# Minibinder variants against a DjlA N-terminal domain protein

The target is a co-chaperone DjlA N-terminal domain-containing protein from Myxococcia.

Target sequence: MFRRRERKRALEREIELTAMTLQGFVDAGVLMAAADGEITAEEYDQIADVISGFLDNRVGNSQIRAIINESVEMLEEQGADARLDALNTNLVTQELREVAFQVACAVLVADGEYGEDDEGEAYDEIADALEIDQDRAQELFDEVGTIYGD

Starting binder: VDYSHLSREDKARELRRSLGLSEETSRIMDDMAILLEEGAASGLFETGMTTREIQQEAARRLQ

Folding the sequences together gives this model.
Amino acid sequence: MFRRRERKRALEREIELTAMTLQGFVDAGVLMAAADGEITAEEYDQIADVISGFLDNRVGNSQIRAIINESVEMLEEQGADARLDALNTNLVTQELREVAFQVACAVLVADGEYGEDDEGEAYDEIADALEIDQDRAQELFDEVGTIYGD
Amino acid sequence: VDYSHLSREDKARELRRSLGLSEETSRIMDDMAILLEEGAASGLFETGMTTREIQQEAARRLQ
Repeated sequence: MFRRRERKRALEREIELTAMTLQGFVDAGVLMAAADGEITAEEYDQIADVISGFLDNRVGNSQIRAIINESVEMLEEQGADARLDALNTNLVTQELREVAFQVACAVLVADGEYGEDDEGEAYDEIADALEIDQDRAQELFDEVGTIYGD
Repeated sequence: VDYSHLSREDKARELRRSLGLSEETSRIMDDMAILLEEGAASGLFETGMTTREIQQEAARRLQ
């Protein structure tokens, strides 16, 4: 029946949007975490816990971590430029891009001491890929610092 | 306001709140969370599926 086919297509579009959006949130965190080398256990936990909290703790921890591991592999295989381009494709609204940027900012703040070189470059590159201007990026970062800072 | 006693997840809830997301964007995020929760509970997705595996499963069901 056409009605069953239409419901199937709607569900599949919702699944696709869900997968794209979740990938974008994870990729933003991974790009920041990998900026100075290997991702630490604390950075893994921060990405997973921030995304879980954004999604009202409904998403299983093992699922988010599997996606983090795949994002790390894709970054290693494809390089940062390709993964930065994927952010824009996966995050279909500007507000979703701002959510993803805050995942990256939360990772940056969790690390404690910020390197001016590696982390600063990742911050700028992620903001640029997400089409977030410098003033807005600063506002988003300051809010993360207010909530996650000491 | 002192956030230091909140879990990482509760801090994330405060961040989401502070963004002042549109009703449309909040619905997208809530719907994705519900879909992932219900898909895992019903066995539609295997626990630990990556986004690529989820997208591939959706594509197969379109055929």

Every structure and effect described here comes from computing and comparing predicted complexes, not from measurement.

## I34F + A58G

The starting binder is the first template. Its Ile34, in helix 2, rests against target Arg58, and its Ala58, in helix 3, against target Ile15. With both swapped, predicted binding is essentially unchanged. Phe34 and Gly58 only graze those partners, which suggests that neither contact contributes much. The template stays as it is.

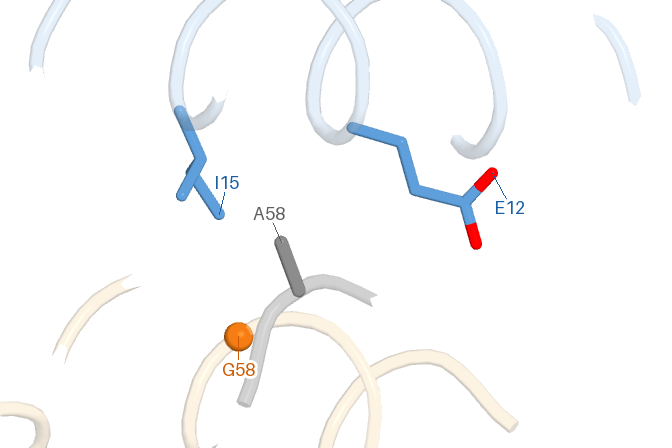
A58G beside target Glu12 and Ile15, with the old side chain in gray, the new residue in orange and target residues in blue. Throughout, dashed lines are the polar contacts of just the one model drawn; a bond that most other predictions lack is treated as absent in the text.

## L21K + L62W

Binder Leu21, in a loop, lies against target Glu95 and Val99, while Leu62 in helix 3 touches target Glu12 and makes a backbone hydrogen bond with it. Predicted binding is far weaker, and the swaps are dropped. Lys21 leaves its patch for a salt bridge with target Glu143, and Trp62 hardly reaches Glu12. Binder Arg8 also loses hydrogen bonds. The new ion pair apparently cannot replace the lost contacts, though either swap could be responsible.

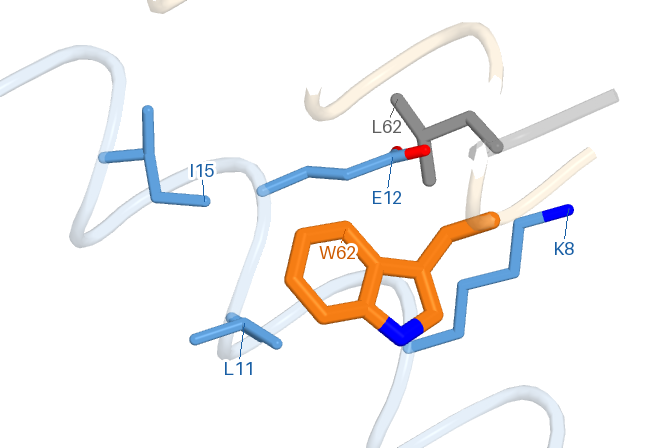
L62W near target Lys8, Leu11, Glu12 and Ile15, with the old binder overlaid on the new pose.

## M29K + D31T

In helix 2, Met29 sits among target Phe25, Phe54, Leu55, Leu96 and Val99, and Asp31 lies near the similarly charged target Glu14. This pair is predicted to be very harmful and is not kept. Lys29 retains only Phe54 from that cluster and pairs with target Asp56, while Thr31 rests on Glu14. Placing a charge in a hydrophobic pocket probably costs more than easing the repulsion gains.

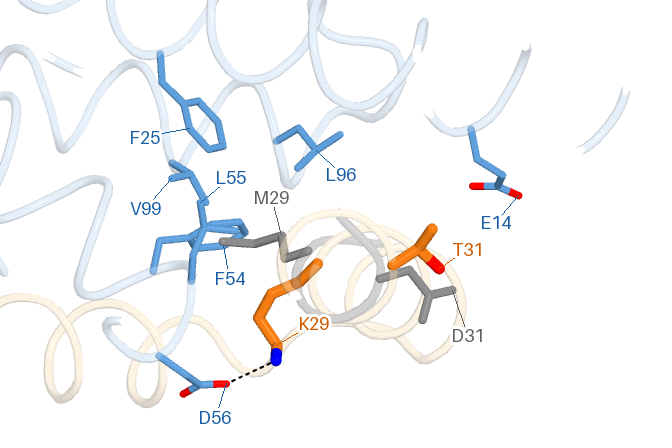
M29K + D31T with target Glu14, Phe25, Phe54, Leu55, Asp56, Leu96 and Val99.

## Y3R + R13E

Tyr3, in the binder's opening loop, covers target Thr146 and Ile147. Arg13 in helix 1 touches target Gly53 and forms a salt bridge with target Asp56. The variant has weaker predicted binding, so the template stands. Arg3 keeps only Ile147, and Glu13 puts a negative charge beside Asp56. Turning attraction into repulsion is a likely cause, and losing the aromatic ring may add to it.

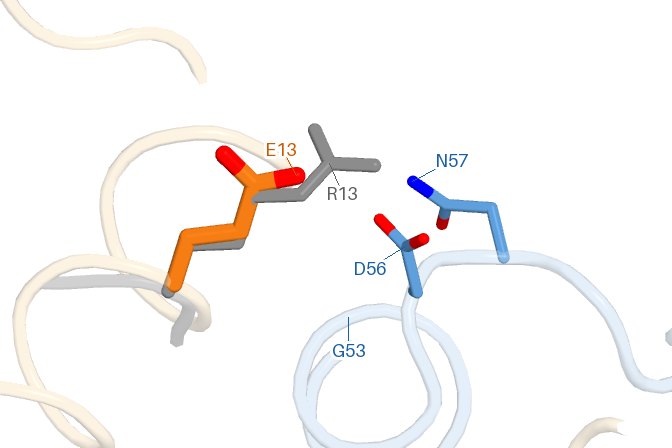
R13E beside target Gly53, Asp56 and Asn57.

## L19V + E37S

Leu19, late in helix 1, contacts target Val99 and Gln102, and Glu37 in helix 2 forms a salt bridge with target Arg58. Predicted binding is reduced, and neither swap carries forward. The shorter Val19 just brushes target Gln102 and Glu143, while Ser37 touches Arg58 without the charge pairing. Both sites lose something, but their shares of the cost cannot be separated.

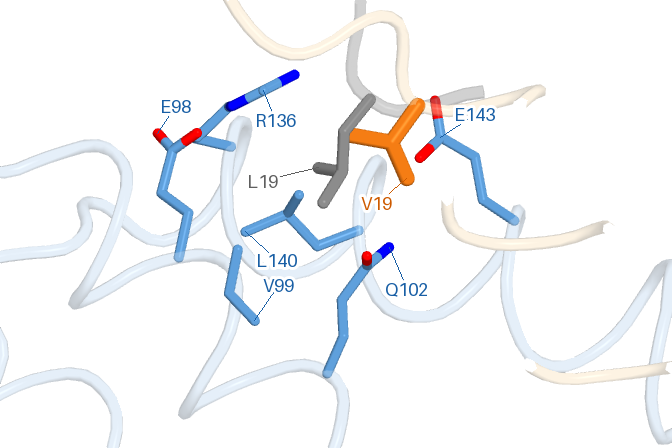
L19V among target residues including Val99, Gln102 and Glu143.

## M32S + Q55M

Met32 in helix 2 lies across target Thr18, Thr21, Leu22 and Leu55, whereas Gln55 in helix 3 meets only target Ala19. Predicted binding is stronger, and this variant becomes the template. Ser32 hydrogen-bonds to Thr18, and binder Met55 spreads over Thr18, Ala19 and Leu22. Binder Ile28 also gains target Leu17 and Thr21. One reading is that the small serine makes room for helix 3 to cover this patch with a nonpolar side chain.

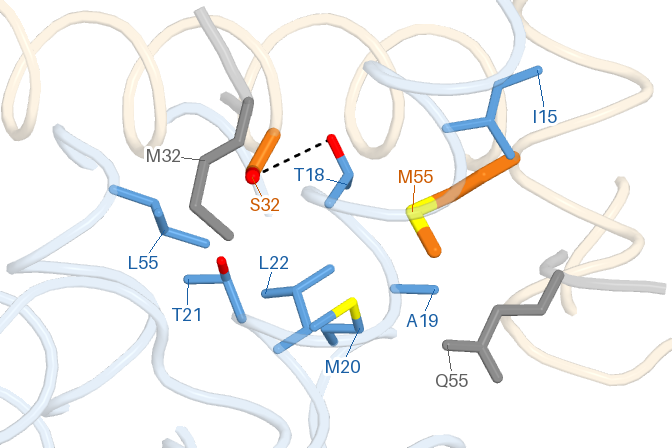
M32S + Q55M against the target surface around Thr18, Ala19, Thr21, Leu22 and Leu55.

## R8H + M55Y

Arg8 in helix 1 forms salt bridges with target Glu42, Asp45 and Asp49 and hydrogen-bonds to target Gln46. Binder Met55 covers target Thr18, Ala19 and Leu22. The swaps are predicted to be harmless, with no gain to carry forward. His8 gives up the salt bridges but leans on target Ala110 and Tyr148, and Tyr55 keeps the methionine's partners. The new packing may compensate, or the salt bridges may matter less than they appear to.

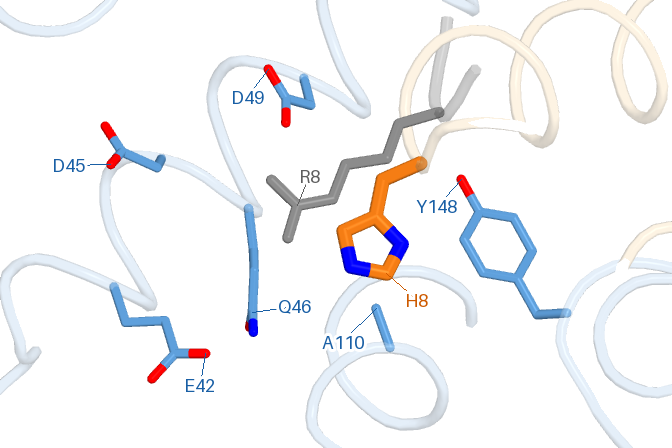
R8H with target Glu42, Asp45, Gln46, Asp49, Ala110 and Tyr148.

## M29I + Q56F

Binder Met29 now touches target Phe25, Phe54, Leu96 and Val99, and Gln56 in helix 3 touches target Ile15. Together the swaps improve predicted binding, and both enter the template. Ile29 stays nonpolar but contacts only Phe25, while Phe56 lies along target Glu12, Ile15 and Glu16. The ring's broader coverage of that helix is a plausible source of the gain, although neither swap is tested alone.

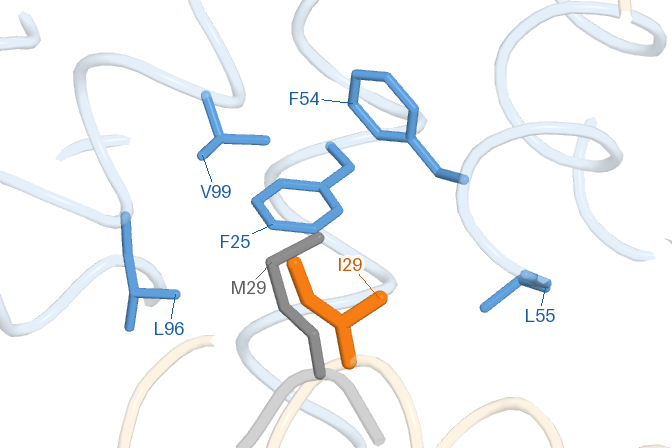
M29I with target Phe25, Phe54, Leu55, Leu96 and Val99.

## Y3F + I34E

Binder Tyr3 rests on target Thr146 and Ile147, and binder Ile34 by now only skims target Arg58. Predicted binding is about the same, and the template is retained. Phe3 keeps the tyrosine's partners, suggesting that the hydroxyl is dispensable. Glu34 remains at the fringe of Arg58 and forms no salt bridge despite its complementary charge.

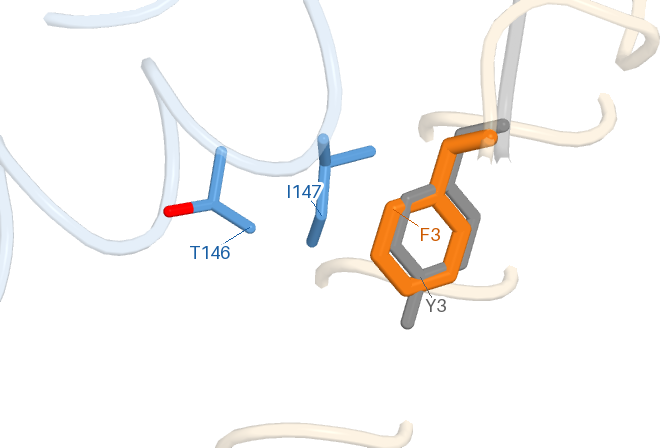
Y3F against target Thr146 and Ile147.

## R13K + E37R

Both binder residues make salt bridges, Arg13 with target Asp56 and Glu37 with target Arg58. The pair is predicted to be neutral and is not adopted. Lys13 preserves its salt bridge and touches target Gly53 and Asn57. Arg37 faces a like charge at no evident net cost, so the pairing with Arg58 seems to be a minor part of the interface.

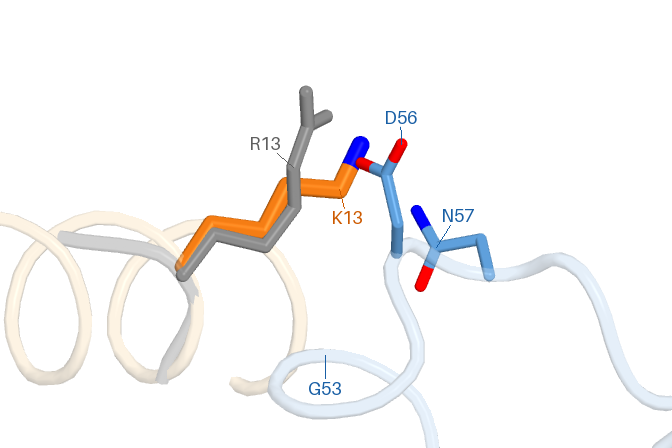
R13K beside target Gly53, Asp56 and Asn57.

## F45I + A59L

Phe45, in the loop between helices 2 and 3, sits on target Gln63 and Ile67. Ala59 in helix 3 meets target Ile15. Predicted binding is greatly reduced, and the variant is discarded. Ile45 loses Ile67, while Leu59 adds target Leu11. Binder Ala40 also parts from Gln63, and binder Phe56 from target Glu16. Isoleucine may lack the ring's reach, or the larger leucine may wedge the helices apart.

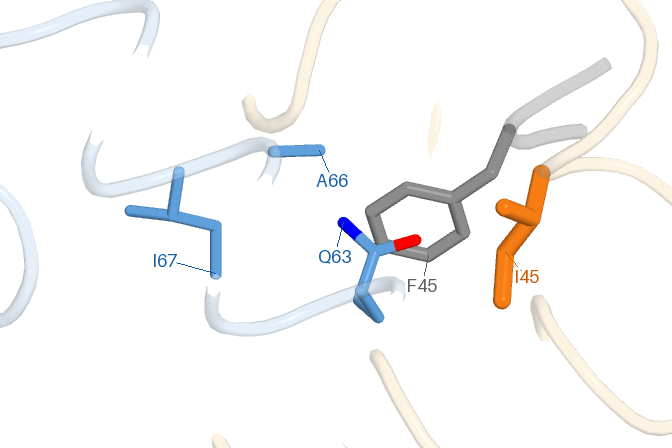
F45I near target Gln63, Ala66 and Ile67.

## T25N + F56Y

Thr25, early in helix 2, hydrogen-bonds to target Glu95 and touches target Leu96. Binder Phe56 covers target Glu12, Ile15 and Glu16. Predicted binding holds steady, as does the template. Asn25 bonds to both Glu95 and target Thr93. Tyr56 stays on Glu12 and Ile15 and hydrogen-bonds to Glu16 and the Glu12 backbone. The extra bonds may simply replace ones that these groups would make with water.

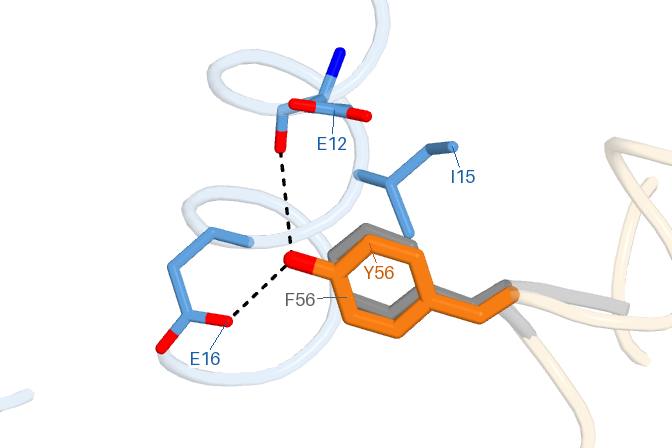
F56Y along target Glu12, Ile15 and Glu16.

## R13Q + S32A

Binder Arg13 pairs with target Asp56, while binder Ser32 now has only glancing contact with target Thr18, Leu22 and Leu55. The swaps leave predicted binding effectively unchanged and are not kept. Gln13 replaces the salt bridge with a hydrogen bond, and Ala32 remains loosely engaged. A neutral donor appears sufficient at position 13, and position 32 seems not to need a hydroxyl.

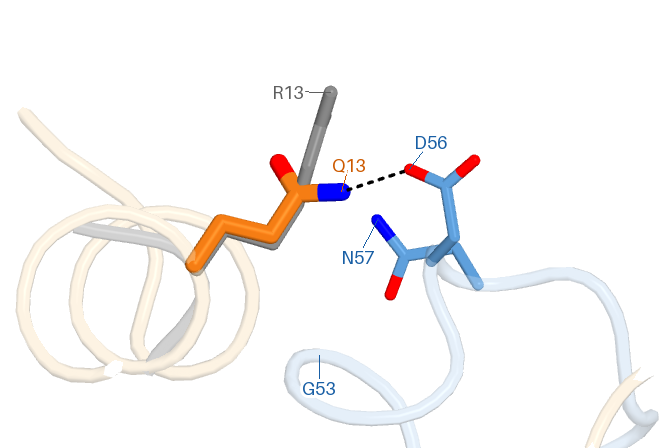
R13Q beside target Gly53, Asp56 and Asn57.

## F45W + R52Y

Binder Phe45 contacts target Gln63 and Ile67. Arg52 in helix 3 touches target Ala19 and forms a salt bridge with target Glu16. This variant is predicted to be harmless but does not displace the template. Trp45 holds both partners, and Tyr52 keeps Ala19 without the salt bridge. The contrast with isoleucine fits the idea that position 45 needs a ring large enough to reach Ile67.

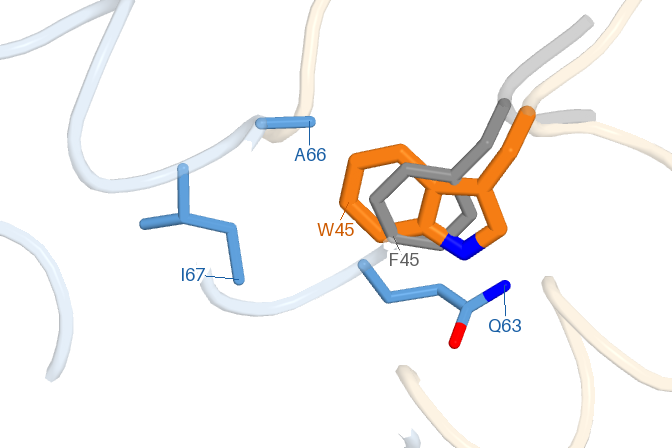
F45W near target Gln63, Ala66 and Ile67.

## K11F + M55V

Lys11 in helix 1 lies against target Ile147 and Tyr148, and binder Met55 spans target Thr18, Ala19 and Leu22. The combination is predicted to be harmful and is set aside. Phe11 adds target Ala106, Val109 and Val144, but binder Ala12 loses its backbone hydrogen bond to Tyr148. Val55 reaches only Ala19. Valine is probably too short for a patch that methionine and tyrosine both cover, though Phe11 may also disturb its neighbors.

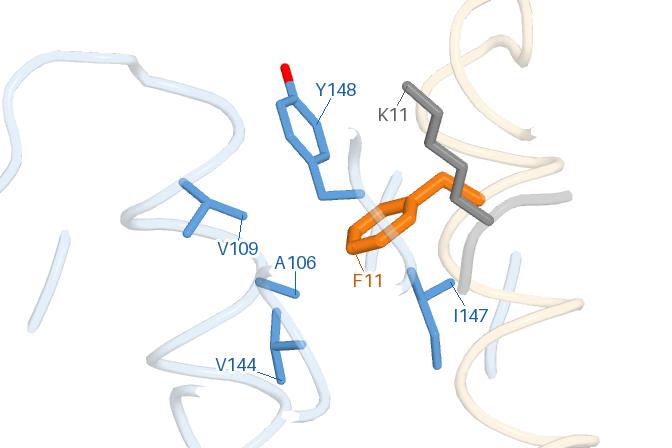
K11F among target Ala106, Val109, Val144, Ile147 and Tyr148.

## E9R + L19M

Glu9 in helix 1 hydrogen-bonds to target Ser52 but sits close to the negative charge of target Asp49. Binder Leu19 touches target Val99 and Gln102. Predicted binding is improved, making this variant the template. Arg9 rests against Asp49 and target Asn57, Met19 keeps the leucine's partners, and binder Asp10 gains a hydrogen bond to Asn57. Relief of charge repulsion is a reasonable explanation, even without a salt bridge from Arg9, but methionine may contribute too.

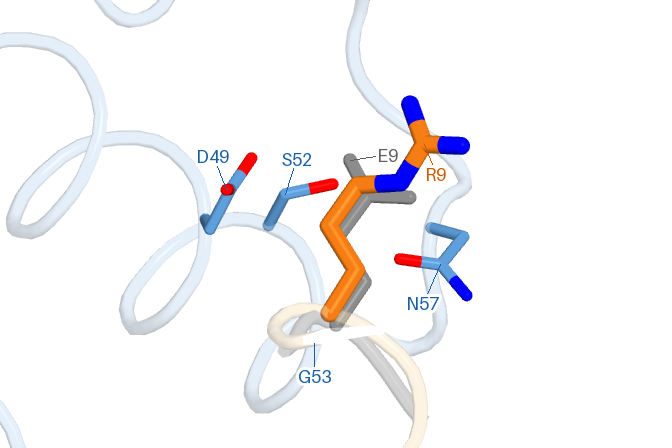
E9R with target Asp49, Ser52, Gly53 and Asn57.

## M19V + A40G

Binder Met19 contacts target Val99 and Gln102, and Ala40 in helix 2 contacts target Gln63. There is little change in predicted binding, and the template remains. Val19 only grazes Gln102 and target Glu143, and Gly40 scarcely meets Gln63. Valine is tolerated here, so the earlier loss with L19V + E37S may depend on the partner swap or the older template. The contacts do not settle which.

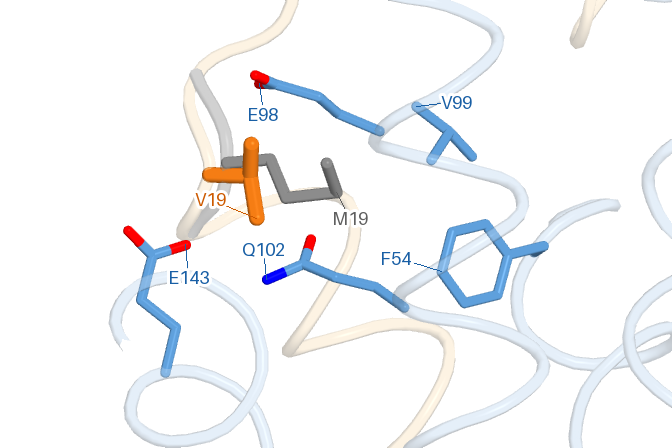
M19V with target Phe54, Glu98, Val99, Gln102 and Glu143.

## M32S + Q55M + M29I + Q56F + E9R + L19M

The best design overall carries these six swaps. Its predicted binding is far stronger than that of the starting binder, and its interface is modelled with confidence.

Final binder: VDYSHLSRRDKARELRRSMGLSEETSRIIDDSAILLEEGAASGLFETGMTTREIMFEAARRLQ

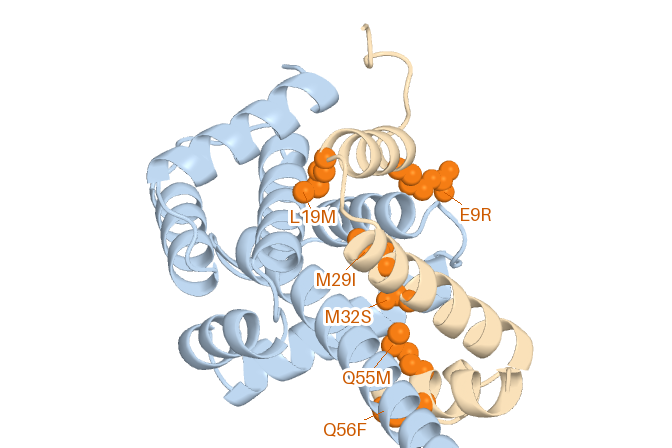
The final complex, with the target in pale blue, the binder in pale orange and the side chains that differ from the start as orange spheres.

## What the target wants from a binder

The predictions favor broad, largely nonpolar contact with the target helix running through Ile15, Ala19 and Leu22. On the binder, that means methionine or tyrosine at 55 and an aromatic ring at 56, alongside a small residue at 32. They also favor a hydrophobic residue at 29 facing target Phe25, and aromatic rings at 45 and 3 facing target Ile67 and Ile147, respectively.

Near target Asp49 and Asp56, the favored binder residues are arginine at 9 and arginine, lysine or glutamine at 13. Binder Ala12, Leu15 and Arg16 contact target Phe54 in both the starting and final designs, but are never varied. The salt bridges from binder positions 8, 37 and 52 appear replaceable.

The predictions argue against acidic residues at 9 and 13, lysine at the nonpolar positions 21 and 29, and shorter branched side chains at 45 and 55. Added bulk at 11, 59 and 62 is also suspect. Because every variant changes two positions, these preferences remain inferences from paired swaps.